# A nanobody against the helical face of a Rhodobacterales toxin

The surface this nanobody covers on its target, a toxin from Rhodobacterales, is mostly helical, with a short stretch of strand. It combines hydrophobic side chains with many negatively charged aspartates.

Target sequence: MKELVIAPRADADLIGIYDYTSDTWGLDQADKYLDELHGRISGLVTGATVSRSAEEVGPGLRRALAGQHVVFFREDAETVKVVRVLHQRMDLGR

Starting nanobody: QVQLQESGGGLVQAGGSLRLSCTTSGRTSRIRILSWFRQAPGEEREFVGAITRLFGNTYYADSVKGRFTISRDNAKNTFYLQMNSLKTEDTAVYYCAASRRLSGRGSVEVYAYWGQGTQVTVSS

The two are predicted to dock like this:
Amino acid sequence: MKELVIAPRADADLIGIYDYTSDTWGLDQADKYLDELHGRISGLVTGATVSRSAEEVGPGLRRALAGQHVVFFREDAETVKVVRVLHQRMDLGR
Amino acid sequence: QVQLQESGGGLVQAGGSLRLSCTTSGRTSRIRILSWFRQAPGEEREFVGAITRLFGNTYYADSVKGRFTISRDNAKNTFYLQMNSLKTEDTAVYYCAASRRLSGRGSVEVYAYWGQGTQVTVSS
Repeated sequence: MKELVIAPRADADLIGIYDYTSDTWGLDQADKYLDELHGRISGLVTGATVSRSAEEVGPGLRRALAGQHVVFFREDAETVKVVRVLHQRMDLGR
Repeated sequence: QVQLQESGGGLVQAGGSLRLSCTTSGRTSRIRILSWFRQAPGEEREFVGAITRLFGNTYYADSVKGRFTISRDNAKNTFYLQMNSLKTEDTAVYYCAASRRLSGRGSVEVYAYWGQGTQVTVSS
């Protein structure tokens, strides 16, 4: 089973999402949404979360939808490394 | 509704190592951050380091970075502070703390749940 690694920028992205959601819709909604994101990101390790190539954004990069966000990650034989978590409207393919 | 219990404190010579444990119980499912703070006599509680519950990311105060490591064992509901290369300045009561918030990790006010503390004394 591969190790899940959250890069520093992705960690900051997740914290920002949680803070924004908490400030806008309250702590209970922020908790629910963070759990949804965690489930989708964990599914990258198990294969439950569908992803596709994001090679146009960077070499070896992949992307997957998680709620209203896109998870950008790289994967090798041992790890799934999440590098960014960006809102759909901020998707780099635009 | 969350209880925290520290253990592992004691007396150690400078340059030595010590591992603290914090066992959590109660309604822990909404806890987002678990942290270590310390307080030397006559001083304010100082942030030492933290670990996020879901993703396991760790953070450290500059004064301990490279010397202290936080880890967890979810099966035992326990997280740890491994302290290496101890200095006399590390002498303090060490507290574990828990928060439902994912941000503000260095601020005492963010943490609703605290352990009773464990004394660490580093002799020269």

Residues are numbered sequentially along each chain, not by an antibody scheme. Every structure and outcome here is a computer's prediction, and none comes from an experiment. Each variant carries changes to the binder and is compared with its parent, the best design so far.

## The binding loops over the helices

Is the L54F/L102I variant predicted to be a poorer binder than the starting design?

Result: Yes, a far poorer one. In the parent, Leu54 of CDR2 rests on the target's Leu34 and His38, and Leu102 of CDR3 on the target's Ile15 and Tyr18. The variant cannot be placed reliably. Both replacements are hydrophobic, so shape may be the problem, whether the larger ring at 54 or the branching near the backbone at 102.

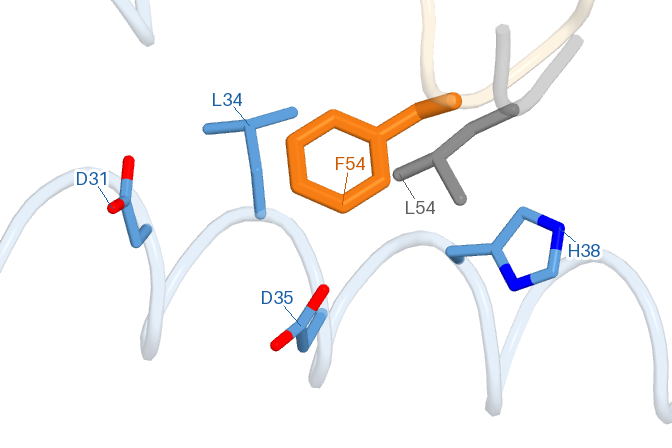
L54F near the target's Asp31, Leu34, Asp35 and His38, with the old side chain gray, the new one orange and target residues blue. Dashes in these pictures mark polar contacts in a single prediction; the text goes by what most predictions agree on, which may be fewer bonds.

If the binder carried R30H/Y59P, would its predicted binding get stronger?

Result: No, it would weaken sharply. The parent's Arg30 in CDR1 forms salt bridges with the target's Asp28 and Asp31, while its Tyr59 in CDR2 touches and hydrogen-bonds to the target's Asp11. Histidine is mostly uncharged, and proline lacks the hydroxyl and may distort the backbone. Either could explain why no clear binding mode emerges.

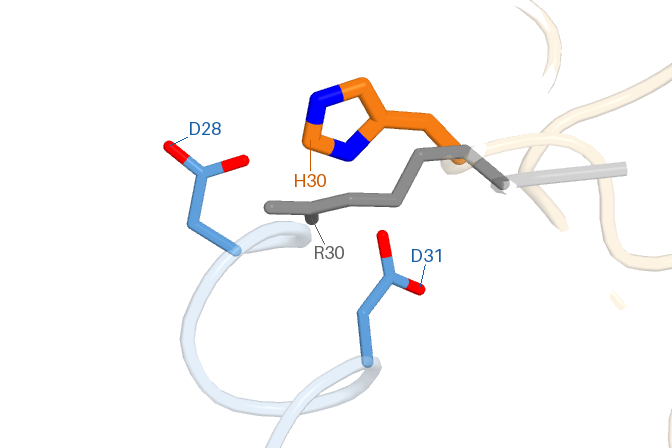
R30H beside the target's Asp28 and Asp31.

Is L102T/S103N predicted to improve on the parent?

Result: No, it is a large step backward. Threonine offers less hydrophobic surface than Leu102 to the target's Ile15 and Tyr18, and asparagine may not reproduce the hydrogen bond from Ser103 to the target's Asp19. The variant's position on the target is uncertain, so both explanations are inferences.

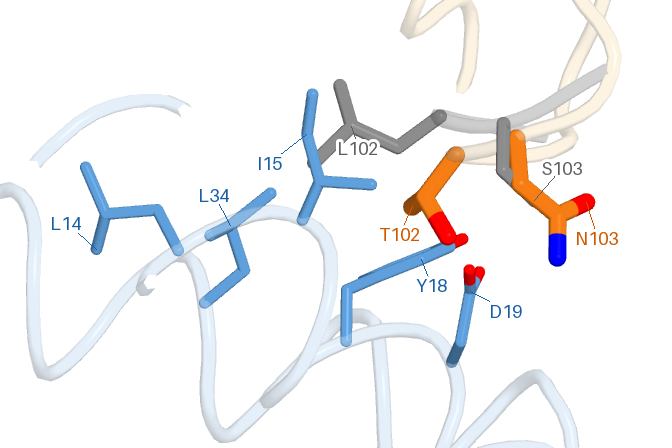
L102T/S103N laid onto the parent's pose, with the target's Leu14, Ile15, Tyr18, Asp19 and Leu34.

Is the I31M variant expected to bind more poorly than the parent?

Result: No, it is predicted to bind better, and it becomes the parent. Neither isoleucine nor methionine at this CDR1 position keeps a lasting contact with the target. The binder's neighboring Arg32, which from the start pairs with the target's Asp31 and Asp35, now also lies against the target's Tyr18. The flexible, unbranched methionine may help indirectly by letting the loop settle differently.

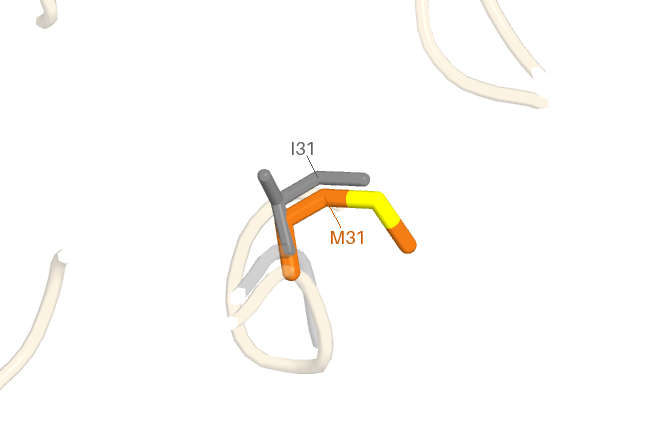
I31M, with no target residue close enough to be drawn.

## The hydrophobic patches around the target's His38 and Tyr18

Would F55W/L102Y strengthen the modelled binding?

Result: No, it would weaken it greatly. The binder's Phe55 in CDR2 sits among the target's Ile6, Leu14, Leu34, His38 and Ile41, a largely nonpolar patch suited to a phenyl ring. Tryptophan keeps these neighbors except Leu34, which the binder's Tyr102 now reaches in addition to Ile15 and Tyr18. Both side chains grow, so crowding is plausible, but this pair cannot show where.

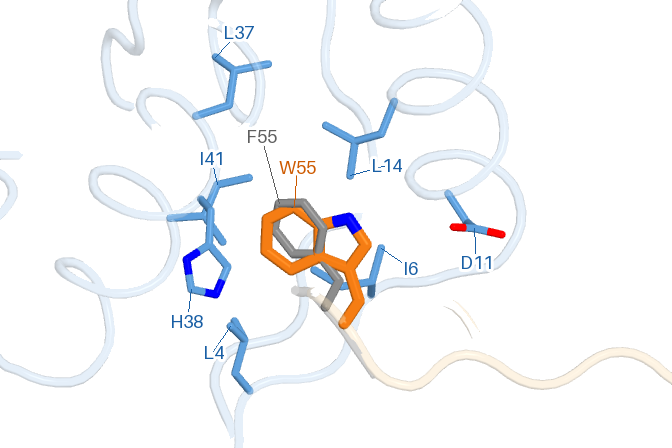
F55W among target residues including Ile6, Leu14, His38 and Ile41.

Does the prediction make L54Q/R105F an improvement on the parent?

Result: No, it is far worse. Like the leucine it replaces, Gln54 lies against the target's Leu34 and His38 and keeps a backbone hydrogen bond with His38. Position 105 in CDR3 only grazes the target's Ile15 before and after, and the binder's Ser103 even gains a backbone hydrogen bond with the target's Asp19. The contacts do not explain the loss. A polar amide against leucine, or less positive charge near an acidic surface, might contribute.

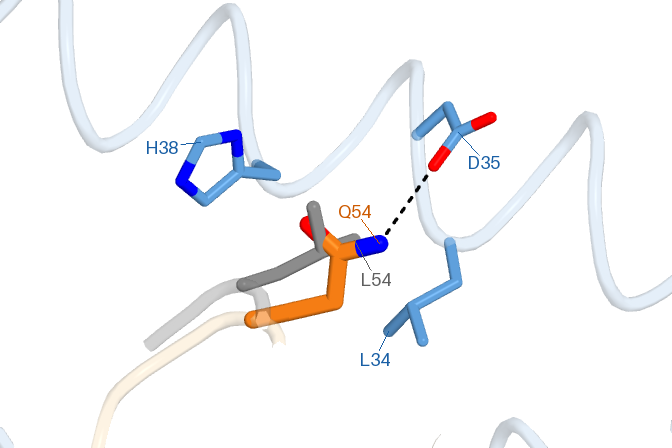
L54Q beside the target's Leu34, Asp35 and His38.

Is F55M/R100Y a poorer binder than the parent in the prediction?

Result: Yes, much poorer, with no dependable placement on the target. The parent's Arg100 in CDR3 forms salt bridges with the target's Asp28 and Asp31, leans on its Leu27 and makes a backbone hydrogen bond with its Tyr18. Tyrosine cannot supply that charge, and methionine removes the ring of Phe55 from its hydrophobic patch. Either loss could be responsible.

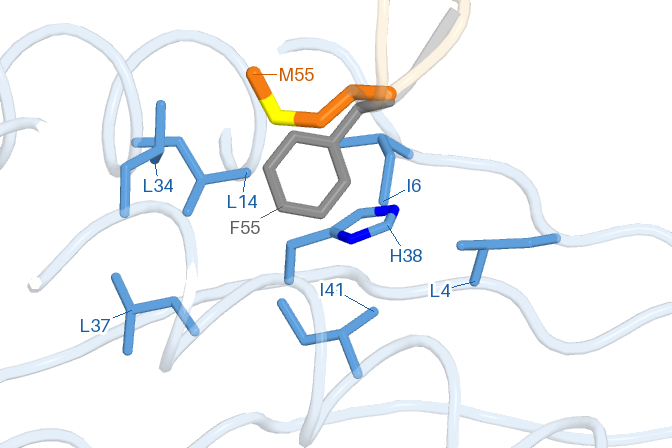
F55M laid onto the parent's pose, among target residues including Ile6, Leu14, Leu34, His38 and Ile41.

If the binder carried L102Y alone, would its computed binding get stronger?

Result: No, it would become much weaker. Tyr102 keeps leucine's contacts with the target's Ile15 and Tyr18 and adds Leu34, while the binder's Arg100 slips off the target's Leu27. Touching more of the target is no guarantee of a better fit: the ring may be too bulky here. This change could also account for the F55W/L102Y outcome, leaving the effect of tryptophan unknown.

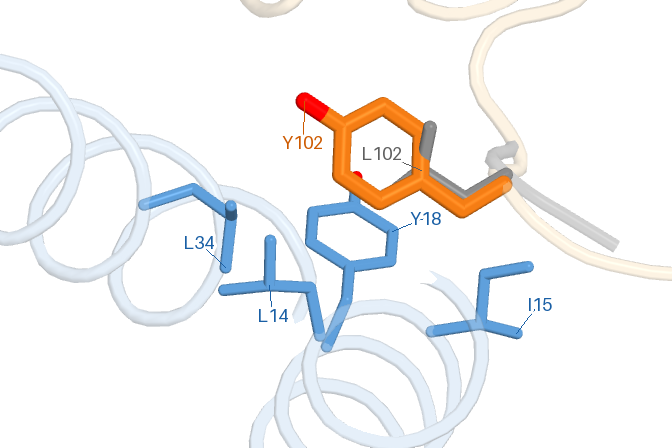
L102Y with the target's Leu14, Ile15, Tyr18 and Leu34.

## CDR1, CDR3 and the acidic surface

Is R30Y/G104N predicted to be an improvement on the parent?

Result: Yes, and both changes are carried forward alongside I31M. Tyr30 gives up the packing and salt bridge that Arg30 makes with the target's Asp31. Instead, the binder's Ser29 settles against that aspartate, and its Arg32 hydrogen-bonds to the aspartate's backbone while leaving the target's Tyr18. Position 104 has no persistent contact either way, though replacing glycine may stiffen CDR3. The gain cannot be assigned to either change alone.

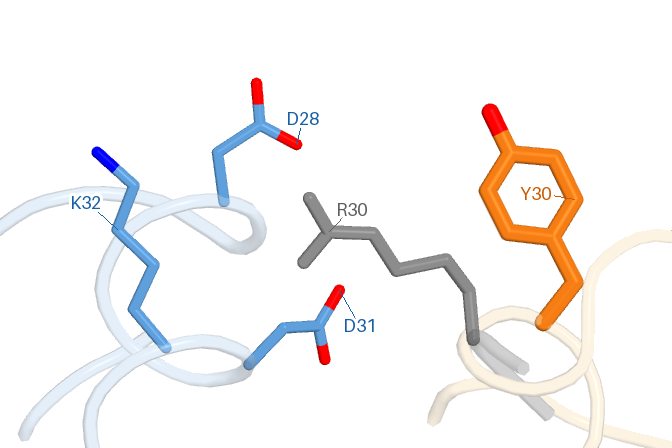
R30Y near the target's Asp28, Asp31 and Lys32.

Is the S29K/R100F variant expected to be a poorer binder than this new parent?

Result: Yes, by a wide margin, and no convincing complex emerges. Lysine in place of Ser29 might seem suited to the target's nearby Asp31, but phenylalanine cannot form the salt bridges of Arg100 with the target's Asp28 and Asp31. Together with F55M/R100Y, this suggests that the arginine matters, although neither variant changes it alone.

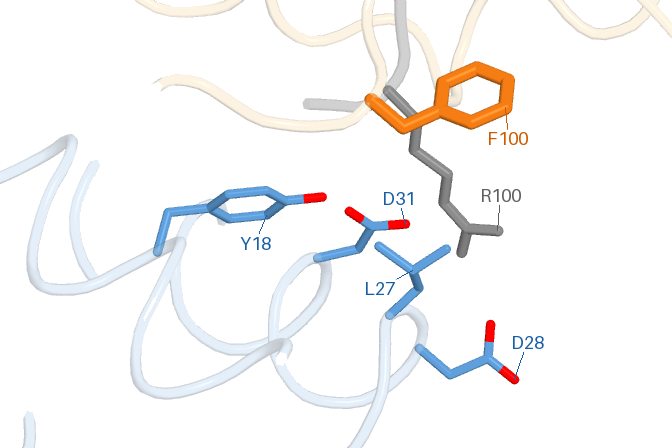
R100F with the target's Tyr18, Leu27, Asp28 and Asp31.

Would L102Y strengthen predicted binding now that the parent has Tyr30 and Asn104?

Result: No, it would again weaken it severely. The parent's Leu102 touches the target's Ile15 and Tyr18, whereas tyrosine touches Tyr18 and Leu34 and loses Ile15. The longer, flat side chain seems unable to sit as leucine does.

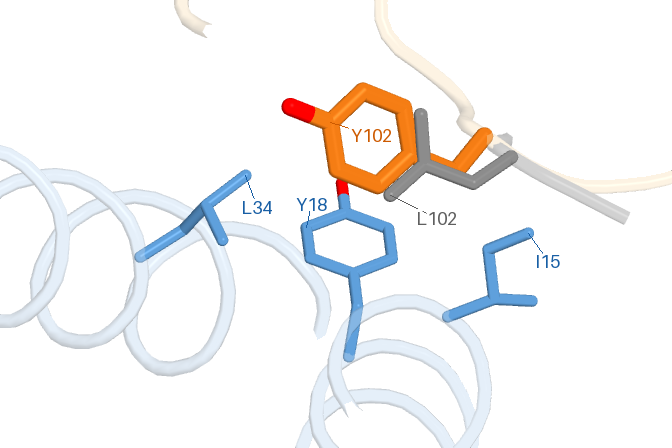
L102Y beside the target's Ile15, Tyr18 and Leu34.

Is M31I/R105P computed to improve on the parent?

Result: No, it is a major setback, and the binder's placement becomes unreliable. The parent's Met31 has no stable target contact, and its Arg105 only brushes the target's Ile15, so direct contacts explain little. M31I undoes an earlier gain, while proline removes a positive charge and may force CDR3 out of shape.

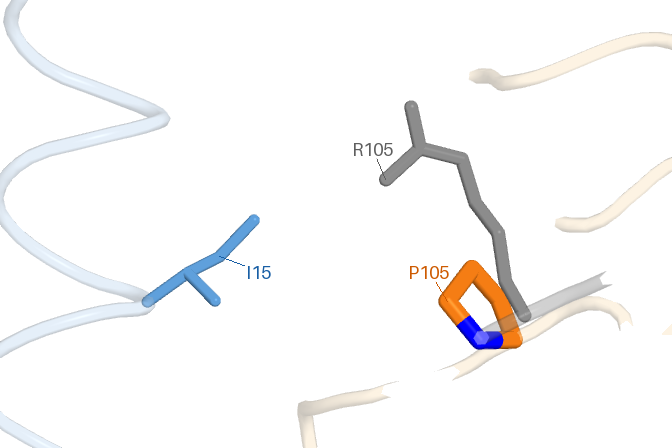
R105P near the target's Ile15.

## CDR2, CDR3 and the helix bearing the target's Asp11

Is Y59H/R101L predicted to bind more poorly than the parent?

Result: Yes, it is poorer. His59 loses the packing and hydrogen bond that tyrosine makes with the target's Asp11, perhaps because it is shorter. In CDR3, Leu101 trades arginine's hydrogen bond with the target's Ser22 for a glancing touch on its Tyr18. The binder's Leu102 gains contact with the target's Leu34, and its Arg105 a salt bridge with the target's Asp11, but these apparently do not compensate.

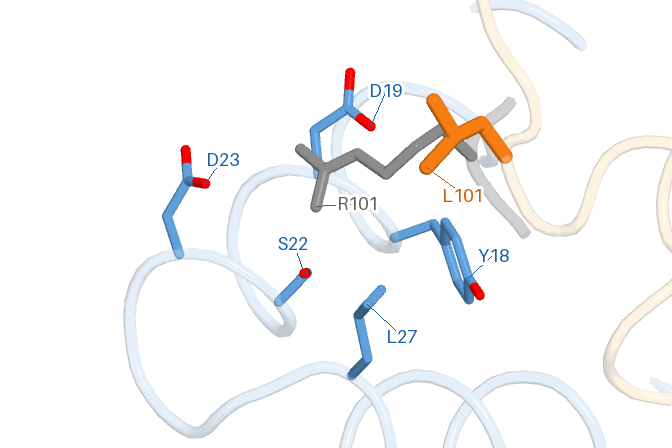
R101L with the target's Tyr18, Asp19, Ser22, Asp23 and Leu27.

If the binder carried V110T, would its modelled binding get stronger?

Result: No, it would stay about the same, and the parent keeps Val110. Neither residue at this CDR3 position engages the target consistently. Threonine is close to valine in size and branching, so it probably leaves the loop undisturbed.

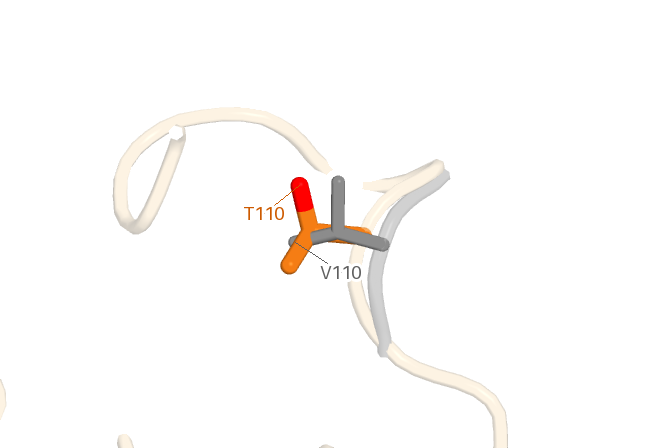
V110T, with no target residue near enough to be shown.

Is N57E expected to be an improvement on the parent?

Result: No, it is far worse, with no well-defined bound position. The parent's Asn57 in CDR2 hydrogen-bonds to the backbone of the target's Ile6 and lies against its Asp11. Glutamate is longer, lacks the amide donor and would bring a negative charge next to that aspartate. Repulsion is a likely cause.

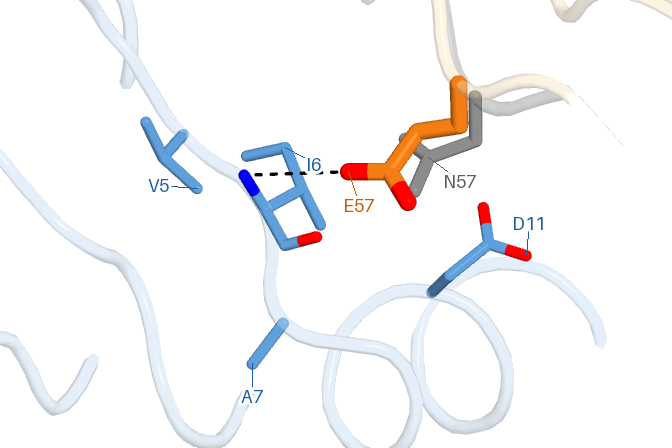
N57E beside the target's Val5, Ile6, Ala7 and Asp11.

## The loops around the target's Leu34

Is L54R/N57S a poorer binder than the parent, as modelled?

Result: Yes, far poorer, and it finds no trustworthy fit. Arginine brings a long, charged side chain to where Leu54 meets the target's Leu34 and His38. Serine may be too short to match the contacts of Asn57 with the target's Ile6 and Asp11. Their separate effects are unknown, but extra positive charge does not ensure a gain on this acidic target.

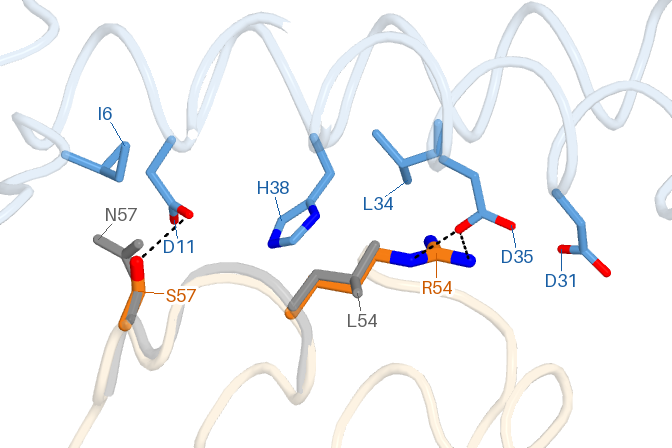
L54R/N57S with the target's Ile6, Asp11, Asp31, Leu34, Asp35 and His38.

If the binder carried Y30R/L54P, would its predicted binding get stronger?

Result: Yes, it would, and this variant becomes the parent. The restored Arg30 forms a salt bridge with the target's Asp28, where tyrosine has no regular partner. Pro54 still rests on the target's Leu34 and His38, though without leucine's backbone hydrogen bond. The binder's Arg32 regains the target's Tyr18 but releases the backbone of its Asp31, and the binder's Ser29 leaves that aspartate too. The binder's Asn57 also loses its hydrogen bond to the target's Ile6. The salt bridge, a more rigid CDR2 or both may outweigh these losses.

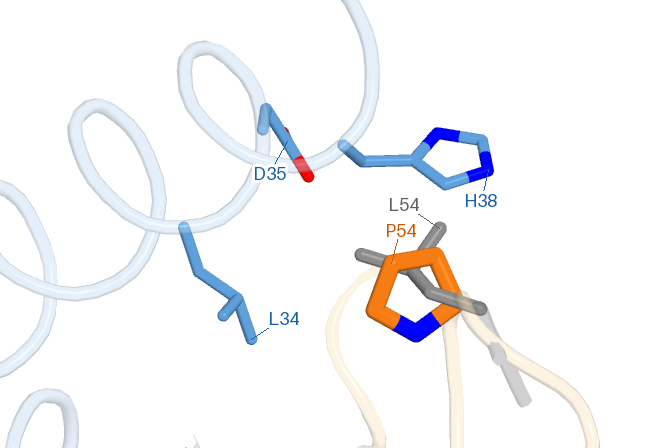
L54P beside the target's Leu34, Asp35 and His38.

With Arg30 and Pro54 in place, is L102Y predicted to improve on the parent?

Result: No, it is a step backward, though a smaller one than before. Tyr102 adds the target's Leu34 to leucine's partners, Ile15 and Tyr18. The binder's Arg30 gains packing and a salt bridge with the target's Asp31, and its Asn57 recovers the bond to the target's Ile6. However, the binder's Arg32 loses its salt bridge with the target's Asp35, and its Tyr59 no longer presses against the target's Asp11. The larger ring appears to shift contacts across the interface.

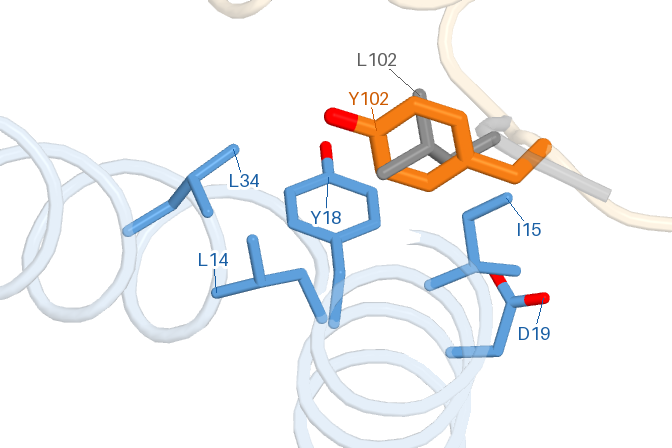
L102Y with the target's Leu14, Ile15, Tyr18, Asp19 and Leu34.

## The whole interface

The best design carries I31M/L54P/G104N, with position 30 back at its original arginine. It is predicted to bind far better than the starting design, and its interface is modelled with confidence.

Final nanobody: QVQLQESGGGLVQAGGSLRLSCTTSGRTSRMRILSWFRQAPGEEREFVGAITRPFGNTYYADSVKGRFTISRDNAKNTFYLQMNSLKTEDTAVYYCAASRRLSNRGSVEVYAYWGQGTQVTVSS

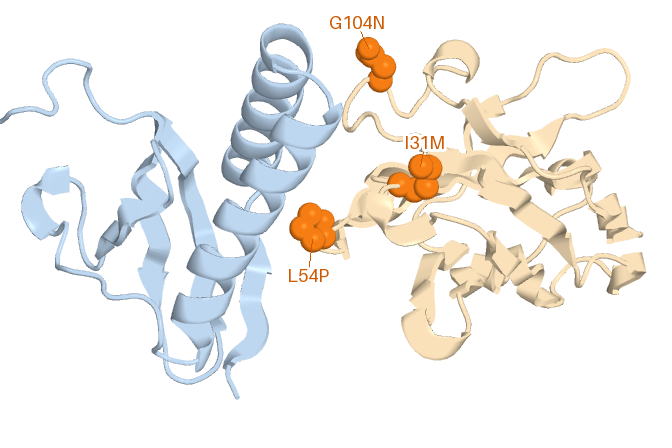
The final complex, with the target pale blue, the binder pale orange and side chains that differ from the start as orange spheres.

The predictions favor closely fitted hydrophobic side chains surrounded by partners for the target's aspartates. The binder's Phe55 covers the target's Ile6, Leu14, His38 and Ile41, its compact Pro54 meets Leu34 and His38, and its Leu102 lies on Ile15 and Tyr18. Binder arginines at 30, 32, 100 and 101 pair with the acidic surface formed by the target's Asp23, Asp28, Asp31 and Asp35, although one improved variant does without Arg30. Neutral polar groups complete the site, with the binder's Asn57 and Tyr59 at the target's Asp11 and its Ser103 at the target's Asp19. Away from direct contact, the binder's Met31 is favored by itself, while Asn104, like Pro54, is supported only as part of a pair.

The clearest things to avoid in the binder are a bulky tyrosine at 102 and an acidic glutamate at 57, each unfavorable alone. Paired changes argue more tentatively against aromatic residues at 100, large or polar ones at 54, proline at 105, and replacing Phe55 or Tyr59. As modelled, this target prefers nonpolar side chains of the right size on its hydrophobic patches, with positive charges and hydrogen-bond donors facing its aspartates.